Designing a minibinder against an ImmA/IrrE family metallo-endopeptidase

Our target is an ImmA/IrrE family metallo-endopeptidase from Actinobaculum sp. 352. The site is a largely helical surface, where a hydrophobic patch lies among polar and charged side chains.

Target sequence: MMSFTDLCDYAHEIDVTIVWARMAGTYAAAVDAATRTVYLDNRLDQHPAELVSAFAHELGHLALGHVGPQDAKGEDRADEWAARRLISPVEYAAAERILGPNPFLLGVELGVTMRIVRAWQRVAASSPCVVSEPGVRLSSYSSRALPRVSGDEPDLLFDF

Starting binder, 63 residues: MTSSERVVEILRIIRENEAKIKTPEGIEEVAEEIAKHVNMSPEEFEDLKEFLADKFGIYLSSL

Modelled complex:
């Protein structure tokens, strides 16, 4: 199970630059494949579960060779990539034994977001013995399509 | 607060406020009460509301 520090070490190993910025709207993170840069919203420093989840997701786009905007399938592949690194099978089994399979409660216990737990559950259900297929290579830039919380920075991606 | 303590606190507040979890407005109220005790990002807050809706069979329209 990778920590934030482990993700930073991985990013360094693959020549990825990490930039903390005040992101526009409700963007948590973004990636620019052309510059190999992952942007992390400054407000995430107070929310460790979302931080590691968003960071690993963006690194997943780069690791999978995604280029430009991704469809839902490409986003799912990035979530699955992140889930395999953020959640260990042993820790998952221990948590599920106590809390049951609800992905929100498991996310709180495991220190990741609900969508990462859901991605882990998809991989475990479909291919318990097999590492998931590499997936489809798509575009060089990934951003979240819609805000999840209202923002007040409508025209720019970065902090002013 | 440990991750396990966070889970226990969430479940305690749900139990104490279960009667309010009948409408989308009640879900919002209970989620806000939980947020007073458990630090949550905006994404985690929306996930909590989805969890409450699913657990109690409440449909959240207009999403």

However plausible they look, all the structures and binding effects here are computed, not measured.

At the start, the binder's first helix lays Val7, Ile10 and Leu11 across the patch formed by target Leu99, Phe104, Leu105 and Val108. A binder loop meets target Gln46, His47 and Glu50, and the third helix reaches target Phe104, Met114 and Arg118. Both chains have a Glu50, so watch whose it is. Every mutation is in the binder, and each step starts from the best design so far, which we call the template.

1. When Ser3 to Asn and Phe51 to Glu are introduced, predicted binding declines sharply. Glu51 forms a salt bridge with target Arg118, but the ring that rested against target Asn102, Phe104 and Leu105 is gone. The binder shifts, and its Ser41 loses hydrogen bonds to the target. A charge seems a poor exchange for that ring.

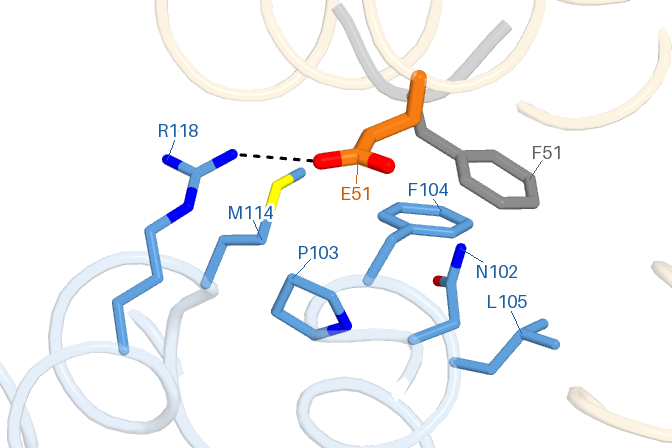
Phe51 to Glu, with the old side chain gray, the new one orange, and target residues, including Phe104 and Arg118, blue. Only one of the repeated predictions is pictured each time, with dashes for its possible hydrogen bonds; only those that persist from model to model count as bonds in the text.

2. When Glu46 to Lys and Asp47 to Asn are modeled in the third helix, the complex is destabilized. Position 46 has no lasting contact either way, and Asn47 still touches target Phe104 and Met114. Binder Ser41 loses its backbone hydrogen bond to target His47, though the local contacts do not say why.

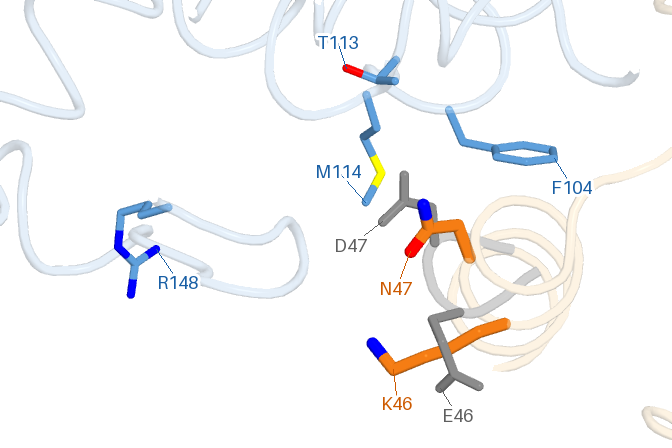
Asp47 to Asn and Glu46 to Lys, with target Phe104, Thr113 and Met114.

3. By the model's reckoning, the variant with Asp47 to Asn and Glu50 to Met is a weaker binder than the template. Methionine cannot keep the salt bridge to target Arg118, and the loop's bond to target His47 goes again. Since Asn47 also appears in step 2, we cannot blame the lost bridge alone.

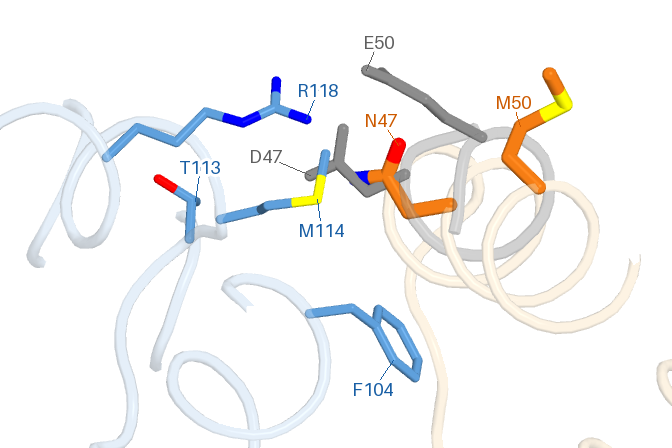
Asp47 to Asn and Glu50 to Met, with target Phe104, Met114 and Arg118.

4. There is reason to expect that Ser3 to Asn with Phe51 to Tyr makes binding stronger, and this becomes the template. Asn3, in the first helix, adds a hydrogen bond to the backbone of target Glu109, while Tyr51 preserves the ring's contacts with target Asn102, Phe104 and Leu105. Step 1 differs only at position 51, so tyrosine clearly fares better there than glutamate. Either mutation could account for the gain over the start.

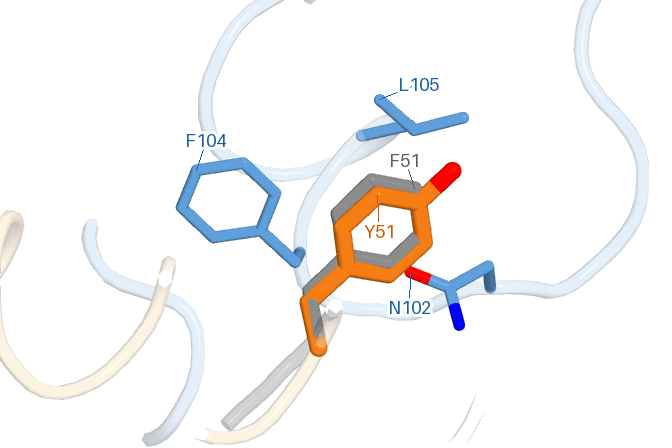
Phe51 to Tyr, with target Asn102, Phe104 and Leu105.

5. When Ser4 to Ile, Asn39 to Ile, Asp47 to Ala and Glu50 to Ala enter the new template, predicted binding falls steeply. The side-chain hydrogen bond from position 4 to target Glu109 gives way to a backbone one, the loop loses its bond to target Gln46, and the bridge to target Arg118 disappears. Ala47 keeps its neighbors, so the lost polar contacts are the likelier cause.

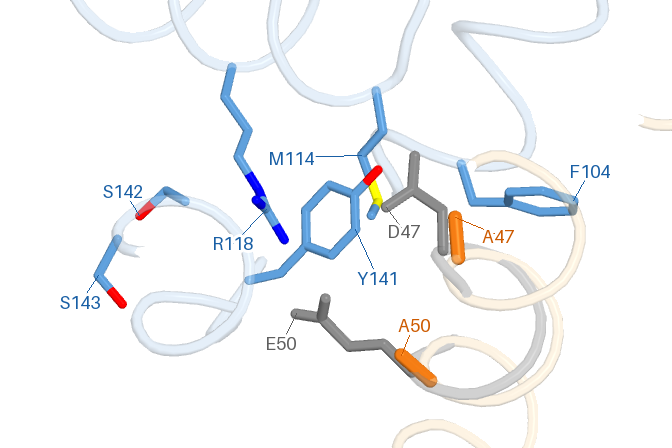
Asp47 to Ala and Glu50 to Ala, with target Phe104, Met114 and Arg118.

6. When Asn3 to Ser, Arg6 to Thr, Glu50 to Ala and Tyr51 to Ile are modeled, the complex is greatly destabilized. The binder cannot be placed reliably, so we know only what is removed: chiefly the aromatic ring and the side chains that bond to target Glu109 and Arg118. These losses may add up.

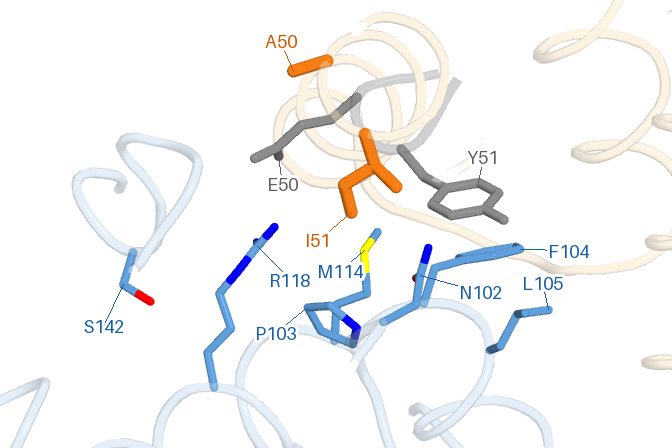
Tyr51 to Ile and Glu50 to Ala, with target Phe104, Leu105 and Arg118.

7. The model rates the variant with Asn3 to Ala, Asn39 to Val, Glu44 to Leu and Tyr51 to Val a far weaker binder. The asparagines' hydrogen bonds to target Glu109 and Gln46 vanish. In a shifted pose, Leu44 meets target Phe104, and Val51 trades target Asn102 and Leu105 for Met114 and Phe160. The new hydrophobic contacts apparently do not compensate.

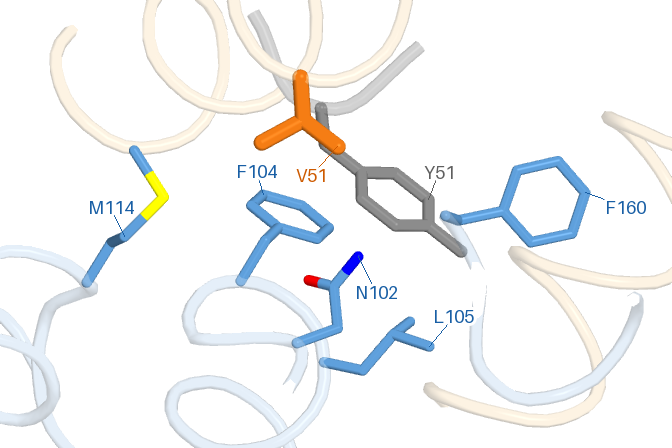
Tyr51 to Val, with target Phe104, Met114 and Phe160.

8. We can expect Met40 to Phe with Asp47 to Glu to make binding weaker. Phe40, in the loop, settles against target Phe104, which methionine only grazed, and the longer Glu47 hydrogen-bonds to the backbone of target Met114 and Arg115. These contacts look favorable and do not explain the result.

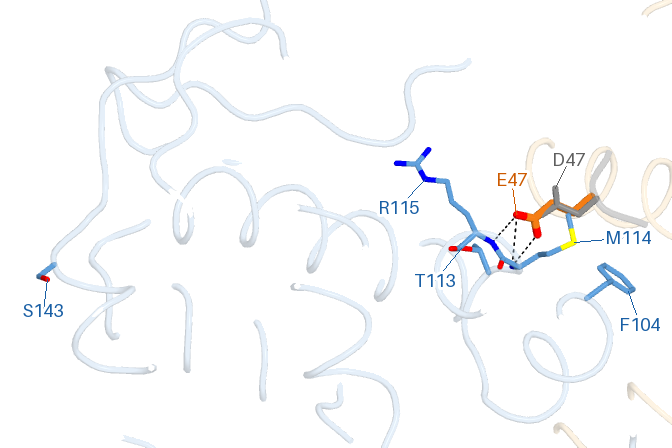
Asp47 to Glu, with target Phe104, Met114 and Arg115.

9. With Glu43 to Gln, Asp47 to Leu, Leu48 to Tyr and Tyr51 to Phe in the third helix, predicted binding drops a long way. No trustworthy arrangement emerges. The starting design accommodates Phe51, so suspicion falls on the others, perhaps on extra bulk at positions 47 and 48 crowding target Phe104.

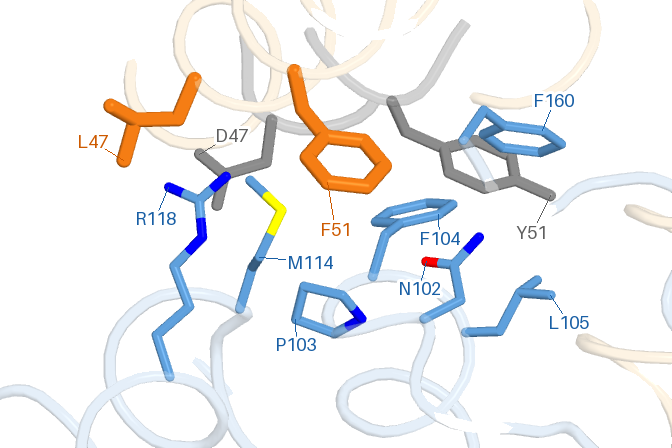
Tyr51 to Phe and Asp47 to Leu, with target Phe104, Leu105 and Met114.

10. When Met40 to Phe, Ser41 to Gly, Glu44 to Gln and Asp47 to Glu are modeled, the complex is stabilized, and all four join the template. Phe40 lies against target Phe104 and Val108, and Glu47 again bonds to the backbone of target Met114 and Arg115. Target Glu50, previously bonded to the serine's side chain, now makes backbone hydrogen bonds with binder Gly41, Glu43 and Gln44. Only Gly41 and Gln44 distinguish this from step 8, so one or both turn the result around. Plausibly, glycine lets the loop draw closer, while glutamine removes a negative charge near the target's carboxylate.

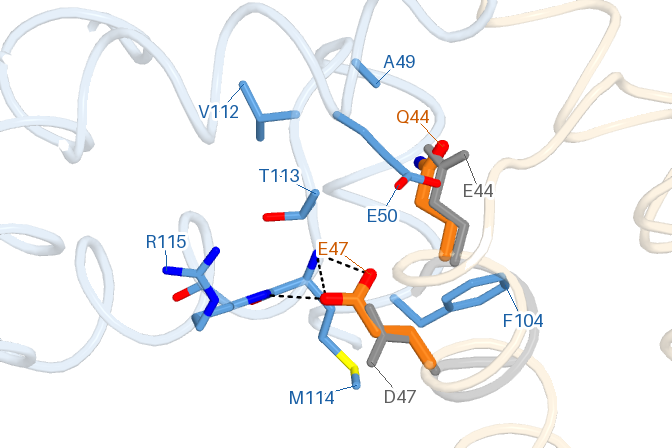
Asp47 to Glu and Glu44 to Gln, with target Glu50, Met114 and Arg115.

11. By the model's reckoning, Asn39 to His with Gly41 to Ala gives a much weaker binder than this template. His39 touches target His47 but lacks the asparagine's hydrogen bonds. Ala41 presses against target Tyr27, His47 and Glu50, and binder positions 41 and 43 lose their backbone bonds to that glutamate. Even a methyl group may obstruct the close fit, though His39 could share the blame.

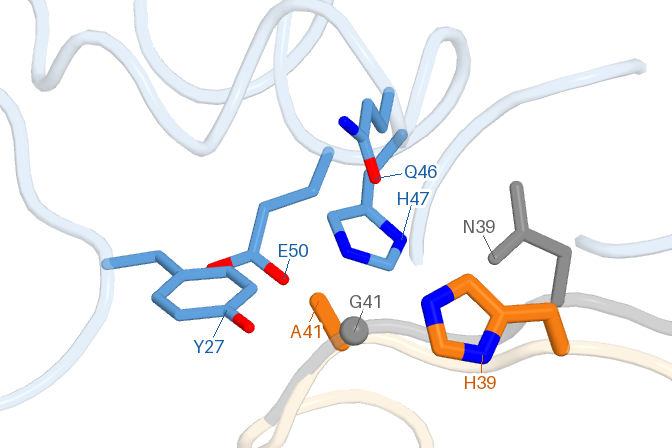
Gly41 to Ala and Asn39 to His, with target Tyr27, Gln46, His47 and Glu50.

12. There is reason to expect that Gln44 to Asn, Glu47 to Arg, Leu48 to Ile and Tyr51 to Trp make binding far weaker. The binder moves, although Ile48 and Trp51 stay on the hydrophobic patch. Asn44 lets go of target Glu50, while Arg47 forfeits the bonds to the target backbone and brings a positive charge near target Arg118. These polar changes look the most costly.

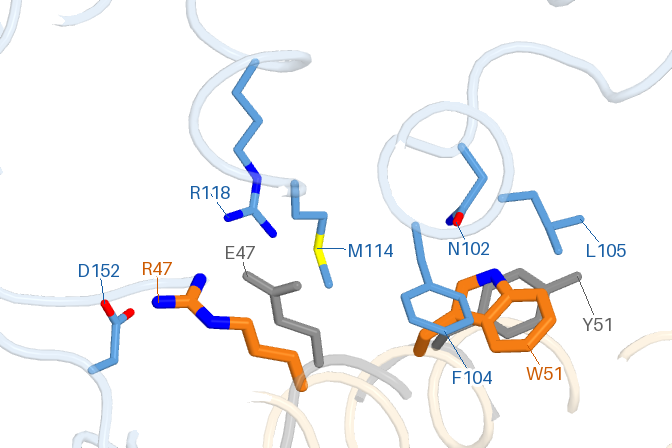
Glu47 to Arg and Tyr51 to Trp, with target Phe104, Met114 and Arg118, the old binder laid onto the new pose.

13. When Phe56 to Tyr and Tyr59 to Arg are introduced, predicted binding holds about steady, and the template stands. These positions, late in the third helix and in the loop beyond, make no persistent target contact before or after, which probably explains their tolerance.

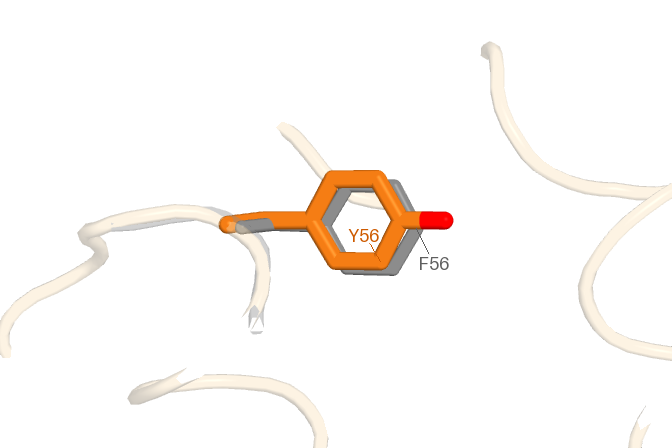
Phe56 to Tyr, the old binder laid onto the new pose, with no target residue near enough to draw.

14. Modeling Arg6 to Tyr, Val7 to Leu, Glu43 to Pro and Gln44 to Lys leaves the complex severely destabilized. Proline has neither a backbone NH nor a charge, and position 43 loses its hydrogen bond to target Glu50 and its salt bridge with target Arg115. Lys44 bonds to the backbone of target Val112 instead of to target Glu50. In the first helix, position 7 slips off target Glu109, and binder Leu11 off target Leu105, so the damage may be shared.

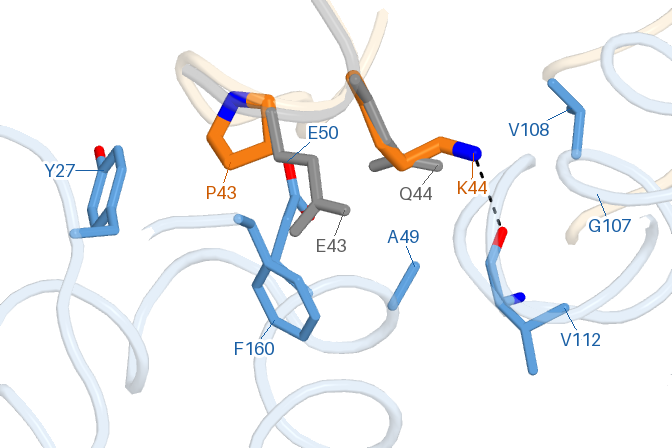
Gln44 to Lys and Glu43 to Pro, with target Ala49, Glu50 and Val112.

15. The model judges the variant with Arg6 to Lys and Leu63 to Gln about as good a binder as the template, which we retain. Lys6 sits more firmly against target Val108, and the terminal residue remains free. Binder Asn39 loses its backbone bond to target His47, so small gains and losses may cancel.

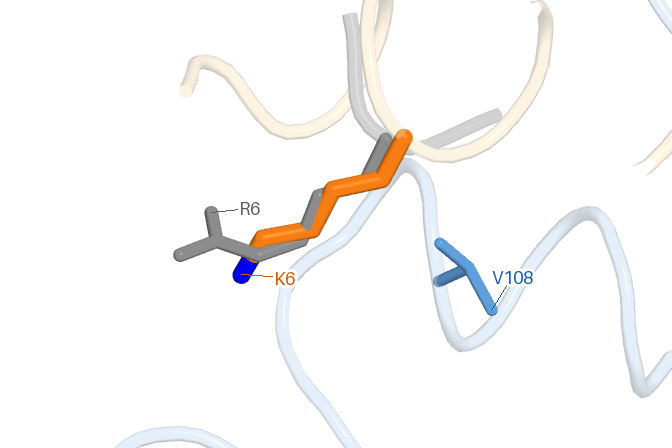
Arg6 to Lys, with target Val108.

16. We can expect Ser4 to Gly, Glu43 to Gln, Leu48 to Asp and Glu50 to Gln to make binding much weaker. With no dependable structure, we reason from the template. The hydroxyl that bonds to target Glu109 goes, as do the charges paired with target Arg115 and Arg118. Asp48 would also put a carboxylate against the nonpolar ring of target Phe104.

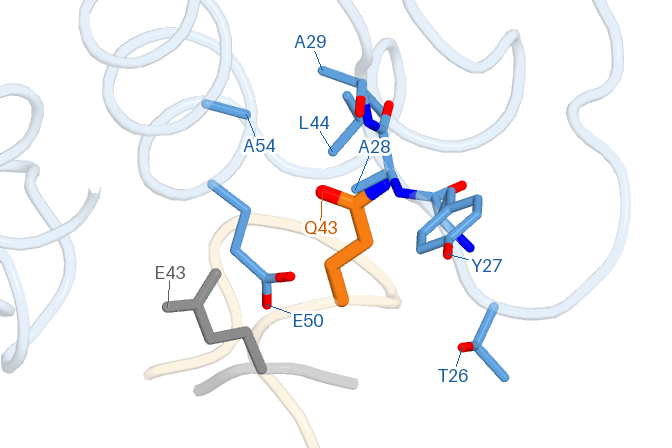
Glu43 to Gln, with target Tyr27 and Glu50, the variant laid onto the earlier design's pose.

17. When Ser4 to Thr, His37 to Tyr, Gln44 to Arg and Phe56 to Tyr are introduced, predicted binding is essentially unchanged, and none is carried forward. Thr4 still hydrogen-bonds to target Glu109, and both tyrosines stay off the interface. Arg44 keeps the backbone bond to target Glu50 and adds a salt bridge to it, with no evident net benefit.

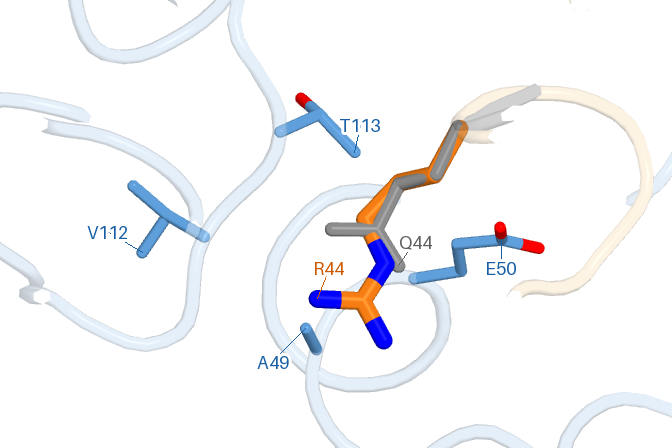
Gln44 to Arg, with target Ala49, Glu50, Val112 and Thr113.

18. When Asn3 to Asp, Gln44 to Asn, Glu47 to Gln and Leu48 to Ile are modeled, the complex is strongly destabilized. Each looks conservative, yet together they leave the binder's placement uncertain. Asp3 may repel target Glu109, and neutral Gln47 may hold the target backbone less well. Asn44 and Ile48, shared with step 12, are also suspects.

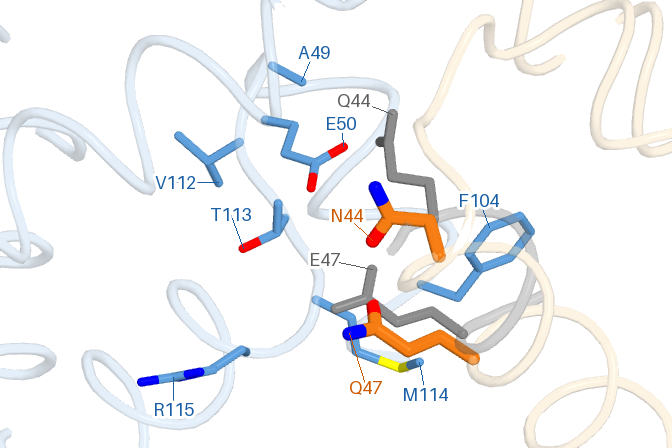
Glu47 to Gln and Gln44 to Asn, with target Glu50, Met114 and Arg115.

19. By the model's reckoning, the variant with Val7 to Ile, Asn39 to Val, Phe40 to Leu and Glu47 to Gly is a weaker binder. Ile7 stays on the patch and reaches target Leu105. But Val39 loses the hydrogen bonds to target Gln46 and His47, Leu40 leaves target Phe104 and Val108, and Gly47 has no side chain to reach the target backbone. Those losses probably outweigh the first helix's new contacts.

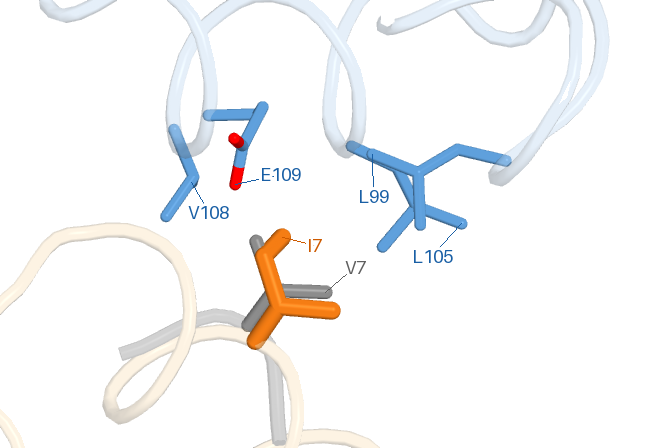
Val7 to Ile, with target Leu99, Leu105, Val108 and Glu109.

The best design overall comes from step 10 and is predicted to bind better than the start. It carries Ser3 to Asn and Phe51 to Tyr from step 4, plus Met40 to Phe, Ser41 to Gly, Glu44 to Gln and Asp47 to Glu.

Final binder: MTNSERVVEILRIIRENEAKIKTPEGIEEVAEEIAKHVNFGPEQFEELKEYLADKFGIYLSSL

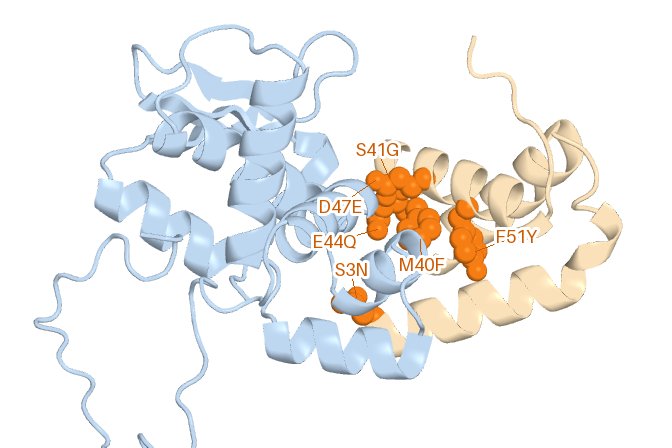
The final complex, with the target pale blue, the binder pale orange, and side chains that differ from the start as orange spheres.

So what does this target want? The mutations come in groups, so preferences at single positions are inferences. Over the hydrophobic patch around target Phe104, Leu105 and Val108, the predictions favor aliphatic side chains at binder positions 7, 10, 11 and 48, and tyrosine or phenylalanine at 51.

Around the patch, they favor well-placed polar groups on the binder: Asn3 and a hydroxyl at position 4 for target Glu109, Asn39 for target Gln46 and His47, and glutamates at 43 and 50 for target Arg115 and Arg118. Glycine at 41, with glutamine or arginine at 44, suits backbone hydrogen bonding with target Glu50. Binder Phe40 and Glu47 add contacts, but the pair is favored only alongside the changes at 41 and 44.

Binder positions 37, 56, 59 and 63 appear to leave room for variation. The predictions disfavor designs that remove the ring at 51, put a charge at 48, reverse the charge at 47, place proline at 43, or trade the loop's hydrogen bonds for bulk.